Mutations in a minibinder against an Acinetobacter excinuclease ATPase subunit

The starting design was a 77-residue, three-helix minibinder against an Acinetobacter excinuclease ATPase subunit, possibly a single domain of it.

Target sequence: MSIKQLFLATVLTAGFAASVQAADTVHNLDFKAAVDRAVADGTLDGTVKFYLKGTKSGGKVLEQDIVTNQKTNGFGKSAEKSCDWVLRSALIQLDKAAKARGANAVTNIVSYFKKNESQNSTTYQCYKGMAVASVALKGDIVKF

Starting binder: QSEYERYRDLFRAARRKLARRLRAALSDREAQALLDDYDRETGEFLENVRRGNPLEGWQSPDNVNEFLDAVRAIAAQ

Structure prediction before any mutation:
Amino acid sequence: MSIKQLFLATVLTAGFAASVQAADTVHNLDFKAAVDRAVADGTLDGTVKFYLKGTKSGGKVLEQDIVTNQKTNGFGKSAEKSCDWVLRSALIQLDKAAKARGANAVTNIVSYFKKNESQNSTTYQCYKGMAVASVALKGDIVKF
Amino acid sequence: QSEYERYRDLFRAARRKLARRLRAALSDREAQALLDDYDRETGEFLENVRRGNPLEGWQSPDNVNEFLDAVRAIAAQ
């Protein structure tokens, strides 16, 4: 067995070959679908609602510009699976922050990599590299 | 040996194996881009360990252990 064959077999066994592609890439993924999946499988209880910037107005702002940065293992995983997993981690942190303040929503959510706001009314950004997938979000804690 | 030194040595050992395998399968530019990503992420983990907070930014201990187990598997090849 050649070194290349051993490498490919090891990578394929761990799913590594499916994730070996160009270095770090930004993926724009459906936010509502990911939130809905997290509620459906019990990751979130659904009592805190999440809104991308531009999609919900009003409410009493209890705290502005709460930031969360979350990571998960990227080795051997597709961007779709690992990004969905790490977004759940970011939503859990925002959910906790809202509940700690007696709030029921997080609004004005933007992607916030390296303090760069990226606004989209339907998608979030996930950074996927070989080793790690990550999501950075910023939003406002709001009570309606 | 400190927790920091154990992780540093693990990441270095895995990096040697990873670099050899990537350069055998990919162009130099592609391999270097993946190694740069590896170096950034393992370096950030080492900084968390240095600060006494290795779980910083990770969803759970299971996520961290899965990441570390992948690195250990590479180092053992």

However plausible, all structures and binding effects here were computed, and none was measured.

The binder's Tyr38, Phe67, Ala70, Val71 and Ile74 gathered around target Phe75, while its Leu18 and Leu34 lay against target Met130. Binder Glu41 and Glu44 formed salt bridges with target Lys71, and the loop between the second and third helices ran alongside the strand bearing that lysine.

The first variant was Val71→Thr, at a third-helix residue resting against target Phe75. It ranked higher and was carried forward. Threonine only grazed the ring, but binder Leu22 gained contact with target Met130, and binder Phe67 with target Ala131. The benefit may have come from these neighbors settling.

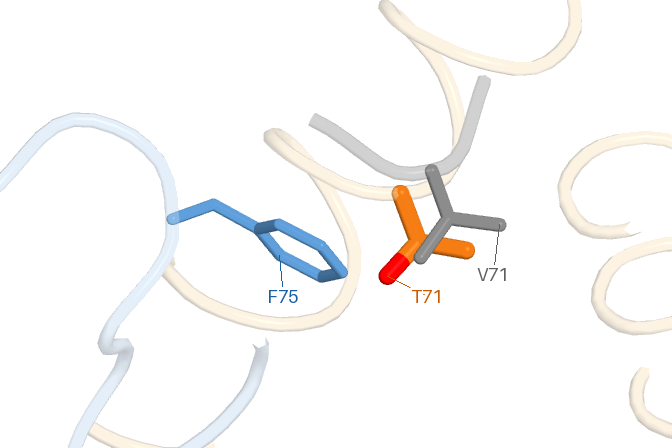
Val71→Thr beside target Phe75, with the old side chain gray, the new one orange and target residues blue. Throughout, dashed lines are the polar contacts of just the one model drawn; the text follows the consensus of the predictions, so the two can differ.

Tyr7→Leu changed a first-helix residue with no steady target contact. Predicted binding was weaker than for the best design so far. Leucine made no lasting contact either, so the interface did not explain the loss.

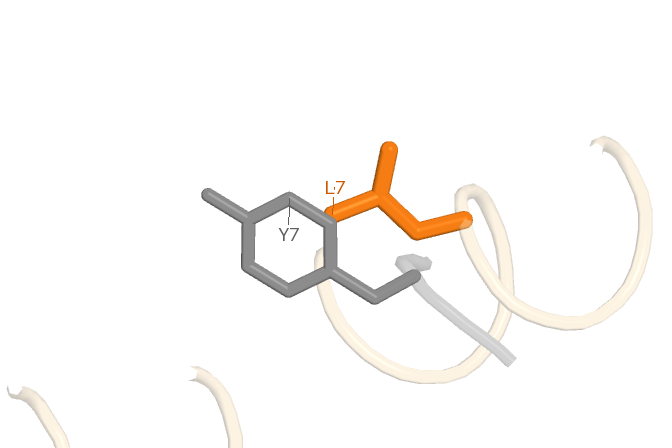
Tyr7→Leu, with no target residue near enough to draw.

Leu55→Ser altered a loop residue that had no consistent partner on the target. The variant ranked far lower, and its placement on the target was uncertain. Leucine may have supported the loop in this version of the binder.

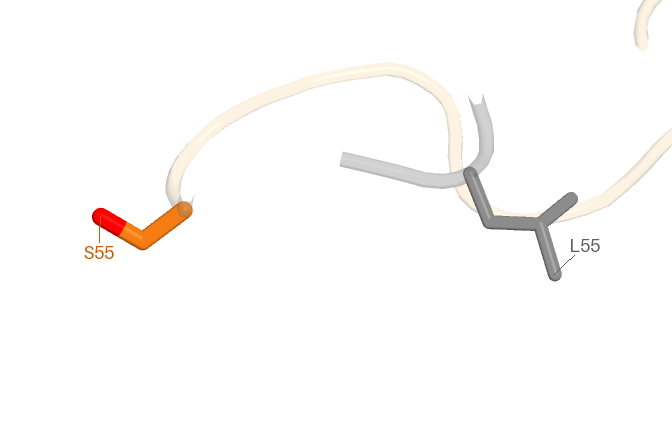
Leu55→Ser laid onto the earlier pose, with no target residue nearby.

Asn63→Asp replaced a third-helix residue that touched target Thr72 and hydrogen-bonded to the target's Trp85, Ser89 and Lys71 backbone. Predicted affinity was about the same, and asparagine stayed. Aspartate bonded to Thr72 and Trp85, suggesting that a polar group of similar size could make a workable alternative network.

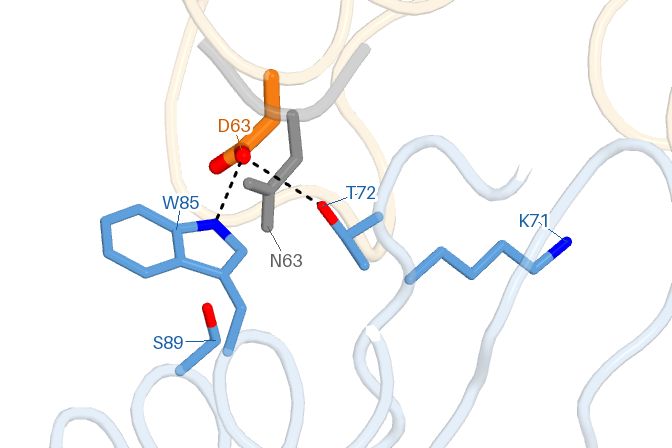
Asn63→Asp with target Lys71, Thr72, Trp85 and Ser89.

Leu26→Ile was made at a loop residue that brushed target Phe16 and Val20. Predicted affinity decreased sharply. Isoleucine held no steady contact, although binder Glu41 reached target Gly129. Such light contacts hardly explained the drop; branching nearer the backbone may have strained the loop.

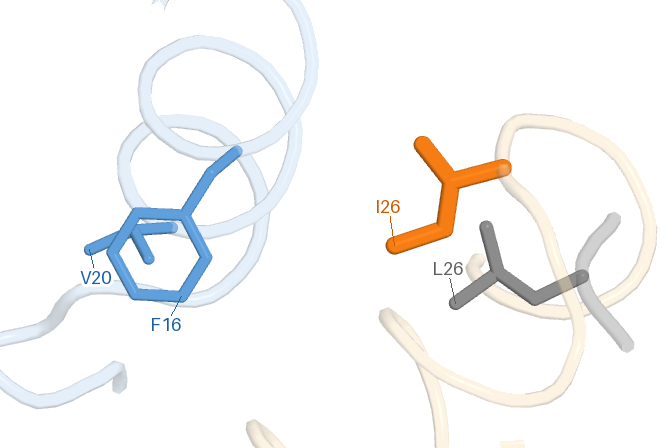
Leu26→Ile near target Phe16 and Val20.

Ile74→Leu reshaped a third-helix side chain lying against target Phe75. This was a much poorer predicted binder. Leucine still met the ring, but binder Leu22 lost target Met130, hinting that the shape at position 74 influenced packing elsewhere.

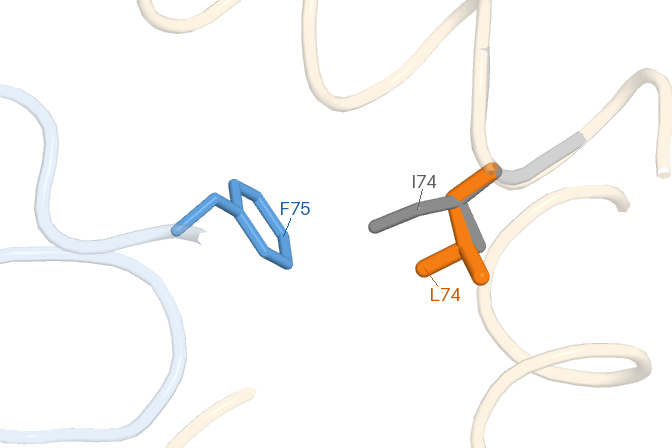
Ile74→Leu beside target Phe75, with the old binder laid onto the new pose.

Glu66→Asn neutralized a residue that touched target Asn73 and formed a salt bridge with target Lys77. The variant was inferior by the score. Asparagine hydrogen-bonded to Asn73, and binder Asp37 and Glu41 gained contacts with target Gly129, but these apparently did not make up for the lost charge pair.

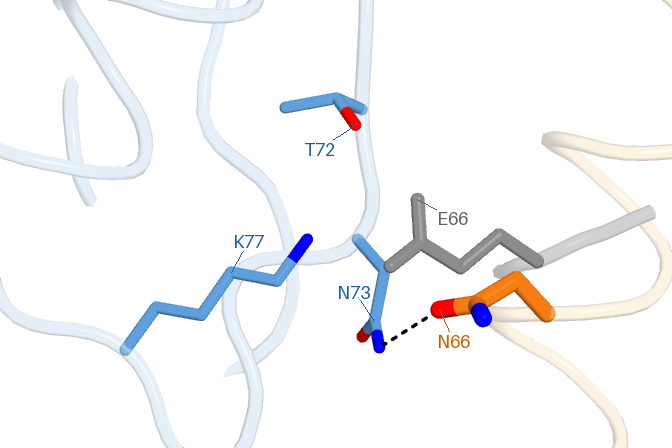
Glu66→Asn with target Thr72, Asn73 and Lys77.

Leu18→Phe enlarged a first-helix residue in contact with target Phe75 and Met130. Predicted binding was much weaker. The ring kept only Phe75, and binder Phe67 lost target Val132, though binder Gln59 gained hydrogen bonds to the target's Thr72 and Lys71 backbone. The added bulk probably disturbed the hydrophobic cluster.

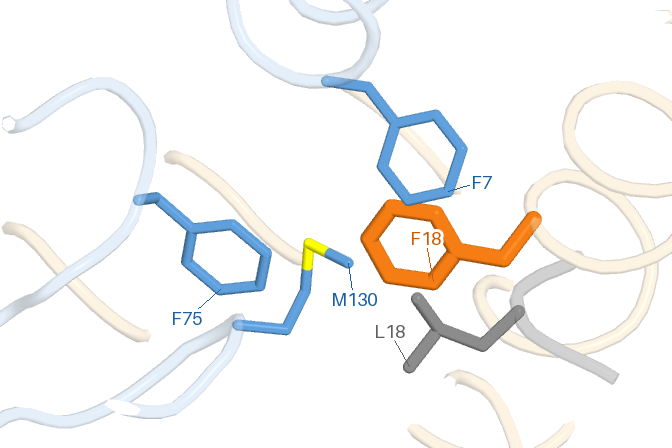
Leu18→Phe with target Phe7, Phe75 and Met130.

Ala70→Glu put a long acidic side chain where a methyl group had met target Phe75. It ranked lower. Glutamate still touched the ring, and binder Asp37 and Glu41 picked up target Gly129. Holding a charge against a nonpolar surface was the likely cost.

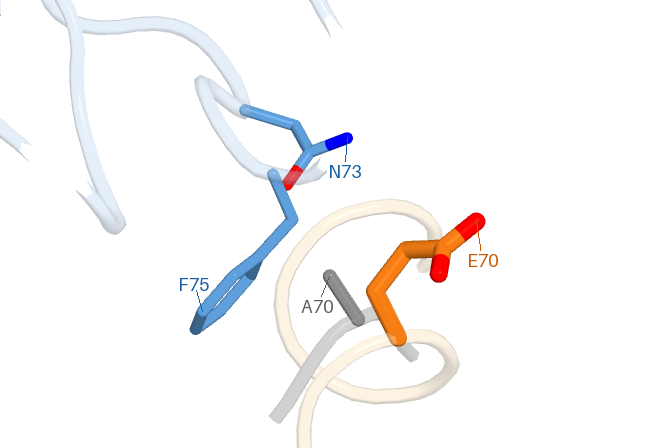
Ala70→Glu beside target Asn73 and Phe75.

Arg21→Leu removed a first-helix charge that only skimmed target Phe16. A large decrease in predicted affinity followed. Leucine met target Leu12, while binder Leu26 and Glu41 gained target Phe16 and Gly129, respectively. These added contacts left the loss unexplained.

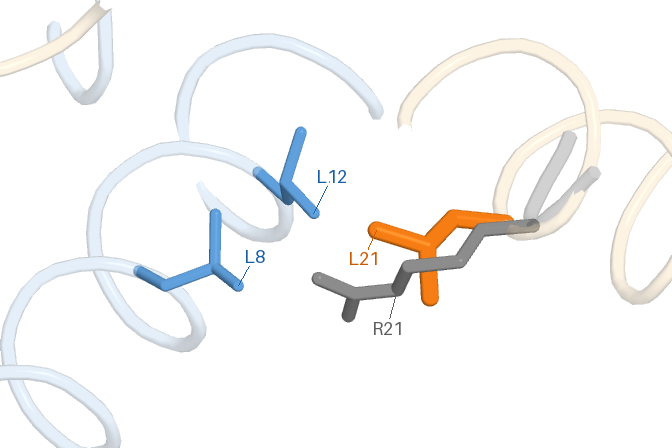
Arg21→Leu near target Leu8 and Leu12, with the old binder laid onto the new pose.

Ser60→Asp added a charge at a loop position without a steady target contact. Predicted affinity increased, and the mutation joined Thr71 in the best design so far. The pose shifted, aspartate lightly touched target Gln70 and Ser89, and binder Gln59 gained a hydrogen bond to Gln70. A better-seated loop seemed the likeliest reason.

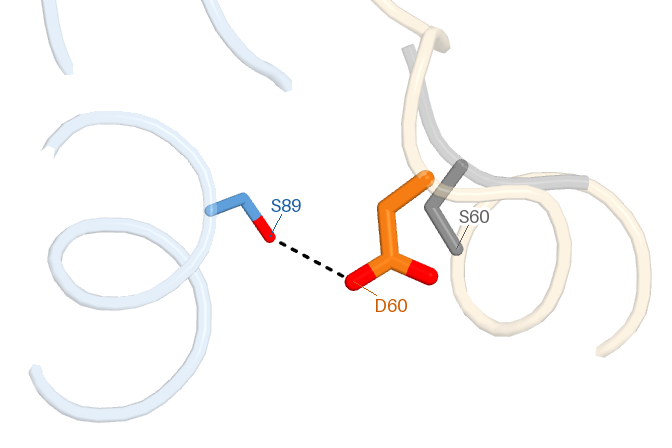
Ser60→Asp near target Ser89.

Phe67→Ser removed a third-helix ring nestled among target Asn73, Phe75, Ala131 and Val132. The variant was far inferior by the score. No reliable pose emerged, probably because a small polar side chain left the middle of the interface unfilled.

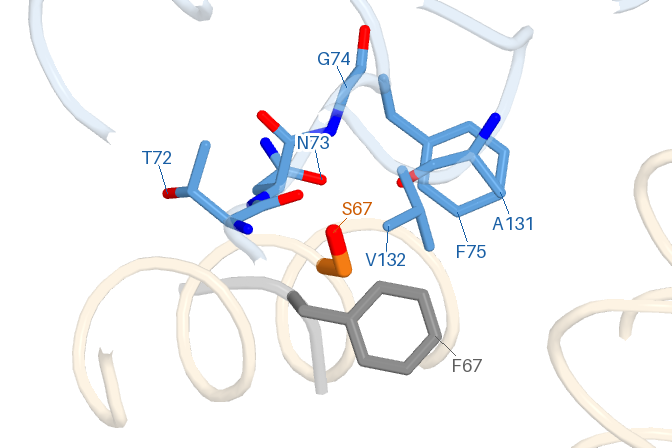
Phe67→Ser laid onto the earlier pose, near target Asn73, Phe75, Ala131 and Val132.

Glu41→Phe replaced a second-helix residue that lay against target Ala131 and Val132 and hydrogen-bonded to their backbone. It ranked much lower. In a shifted pose, the ring met target Lys71 and Val132. Despite new contacts with target Phe16 and Tyr127, binder Trp58, Gln59 and Asn63 all lost interactions. Phenylalanine could not supply glutamate's hydrogen bonds and apparently displaced the loop too.

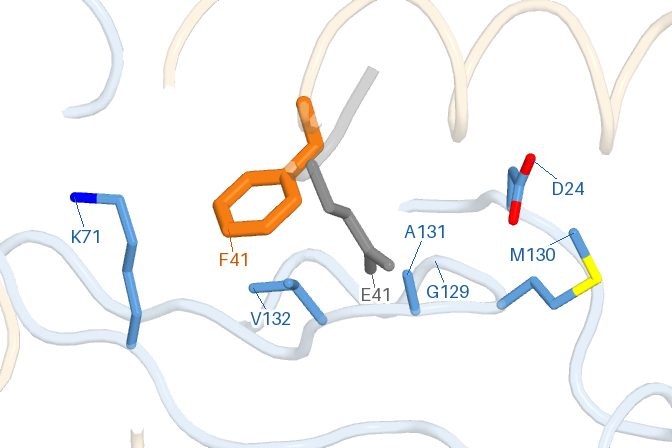
Glu41→Phe among target residues including Lys71, Ala131 and Val132.

Phe67→Ile put a branched hydrocarbon in place of the ring touching target Asn73, Phe75, Ala131 and Val132. Predicted binding was far weaker. Isoleucine reached only Asn73 and Phe75, the pose moved, and binder Asn63 lost its bonds to target Trp85 and Ser89. Together with the serine result, this suggested that the site needed the ring's reach.

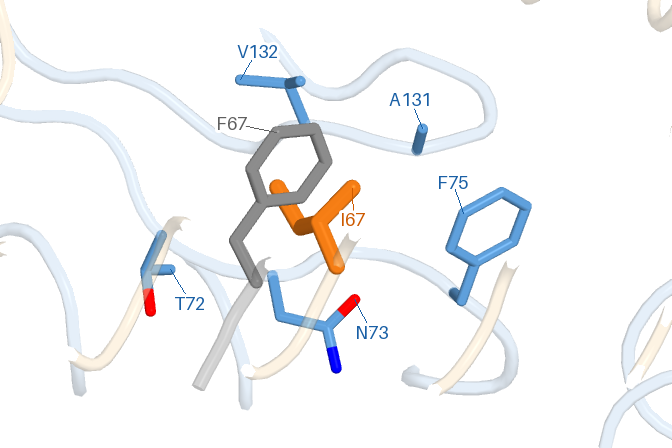
Phe67→Ile with target Thr72, Asn73, Phe75, Ala131 and Val132.

Leu55→Ser came up again, now alongside Asp60, with the leucine still lacking a steady target contact. This time it gave a better predicted binder and was kept. Serine made no steady contact either, but the pose shifted. Only Ser60→Asp distinguished the two backgrounds, so that mutation had probably changed which conformations the loop could favor.

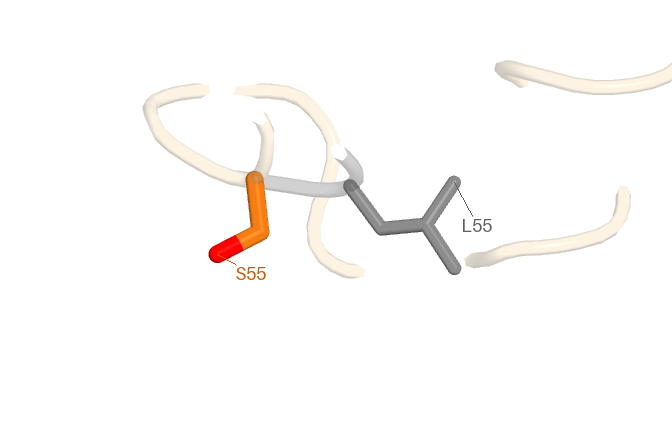
Leu55→Ser, with no target residue close enough to show.

Arg40→Leu removed a second-helix salt bridge to target Asp24. The ranking was essentially unchanged, and arginine was retained. Leucine found no lasting partner, implying that the bridge contributed little, as is common for charge pairs exposed to water.

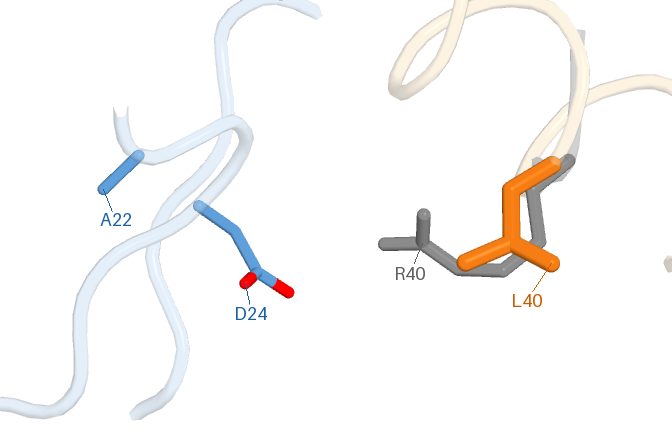
Arg40→Leu near target Ala22 and Asp24.

Asn63→Trp placed a large ring where asparagine hydrogen-bonded to the target's Thr72, Trp85, Ser89 and Lys71 backbone. Predicted affinity decreased greatly. Tryptophan leaned on Thr72, Trp85 and Ser89 without those bonds, the pose shifted, and binder Arg40, Gln59 and Asp60 lost polar contacts. Since aspartate had been tolerated, the site appeared to suit a small hydrogen-bonding group.

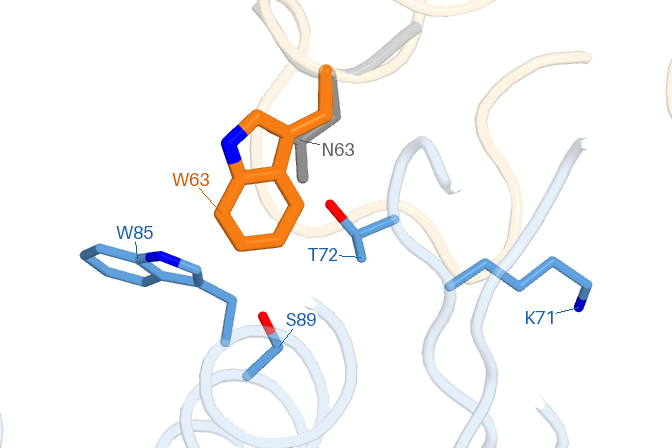
Asn63→Trp with target Lys71, Thr72, Trp85 and Ser89, the old binder laid onto the new pose.

Ile74→Phe enlarged a side chain resting on target Phe75. The variant ranked far lower than the best design so far and could not be placed with confidence. As leucine had also fared poorly, isoleucine's particular shape seemed to matter more than hydrophobicity alone.

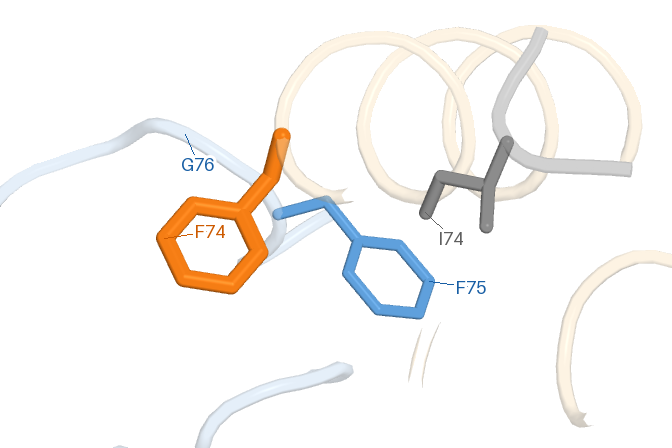
Ile74→Phe laid onto the earlier pose, beside target Phe75 and Gly76.

The best design overall combined Val71→Thr, Ser60→Asp and Leu55→Ser. It ranked far higher than the start, and its interface was predicted with confidence.

Final binder: QSEYERYRDLFRAARRKLARRLRAALSDREAQALLDDYDRETGEFLENVRRGNPSEGWQDPDNVNEFLDATRAIAAQ

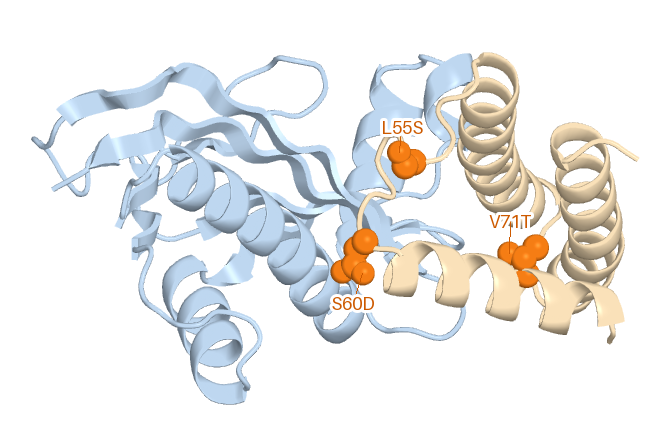
The final complex, with the target pale blue, the binder pale orange and side chains that differ from the start as orange spheres.

Against this target, the predictions favored a closely fitted hydrophobic cluster around target Phe75 and Met130, with the binder supplying an aromatic ring at 67, isoleucine at 74, leucine at 18 and a small nonpolar residue at 70. Beside it, they favored binder Glu41 near target Lys71 and Val132, binder Glu66 paired with target Lys77, and a small hydrogen-bonding side chain at binder position 63. The gains came from small polar residues with little direct contact: binder Thr71, Asp60 and, only once Asp60 was present, Ser55. The predictions disfavored aromatic bulk at binder positions 18, 41, 63 and 74, a smaller residue at 67 and an acid at 70, and they cautioned against treating positions 7, 21 and 26 as free to change merely because they made little or no contact with the target.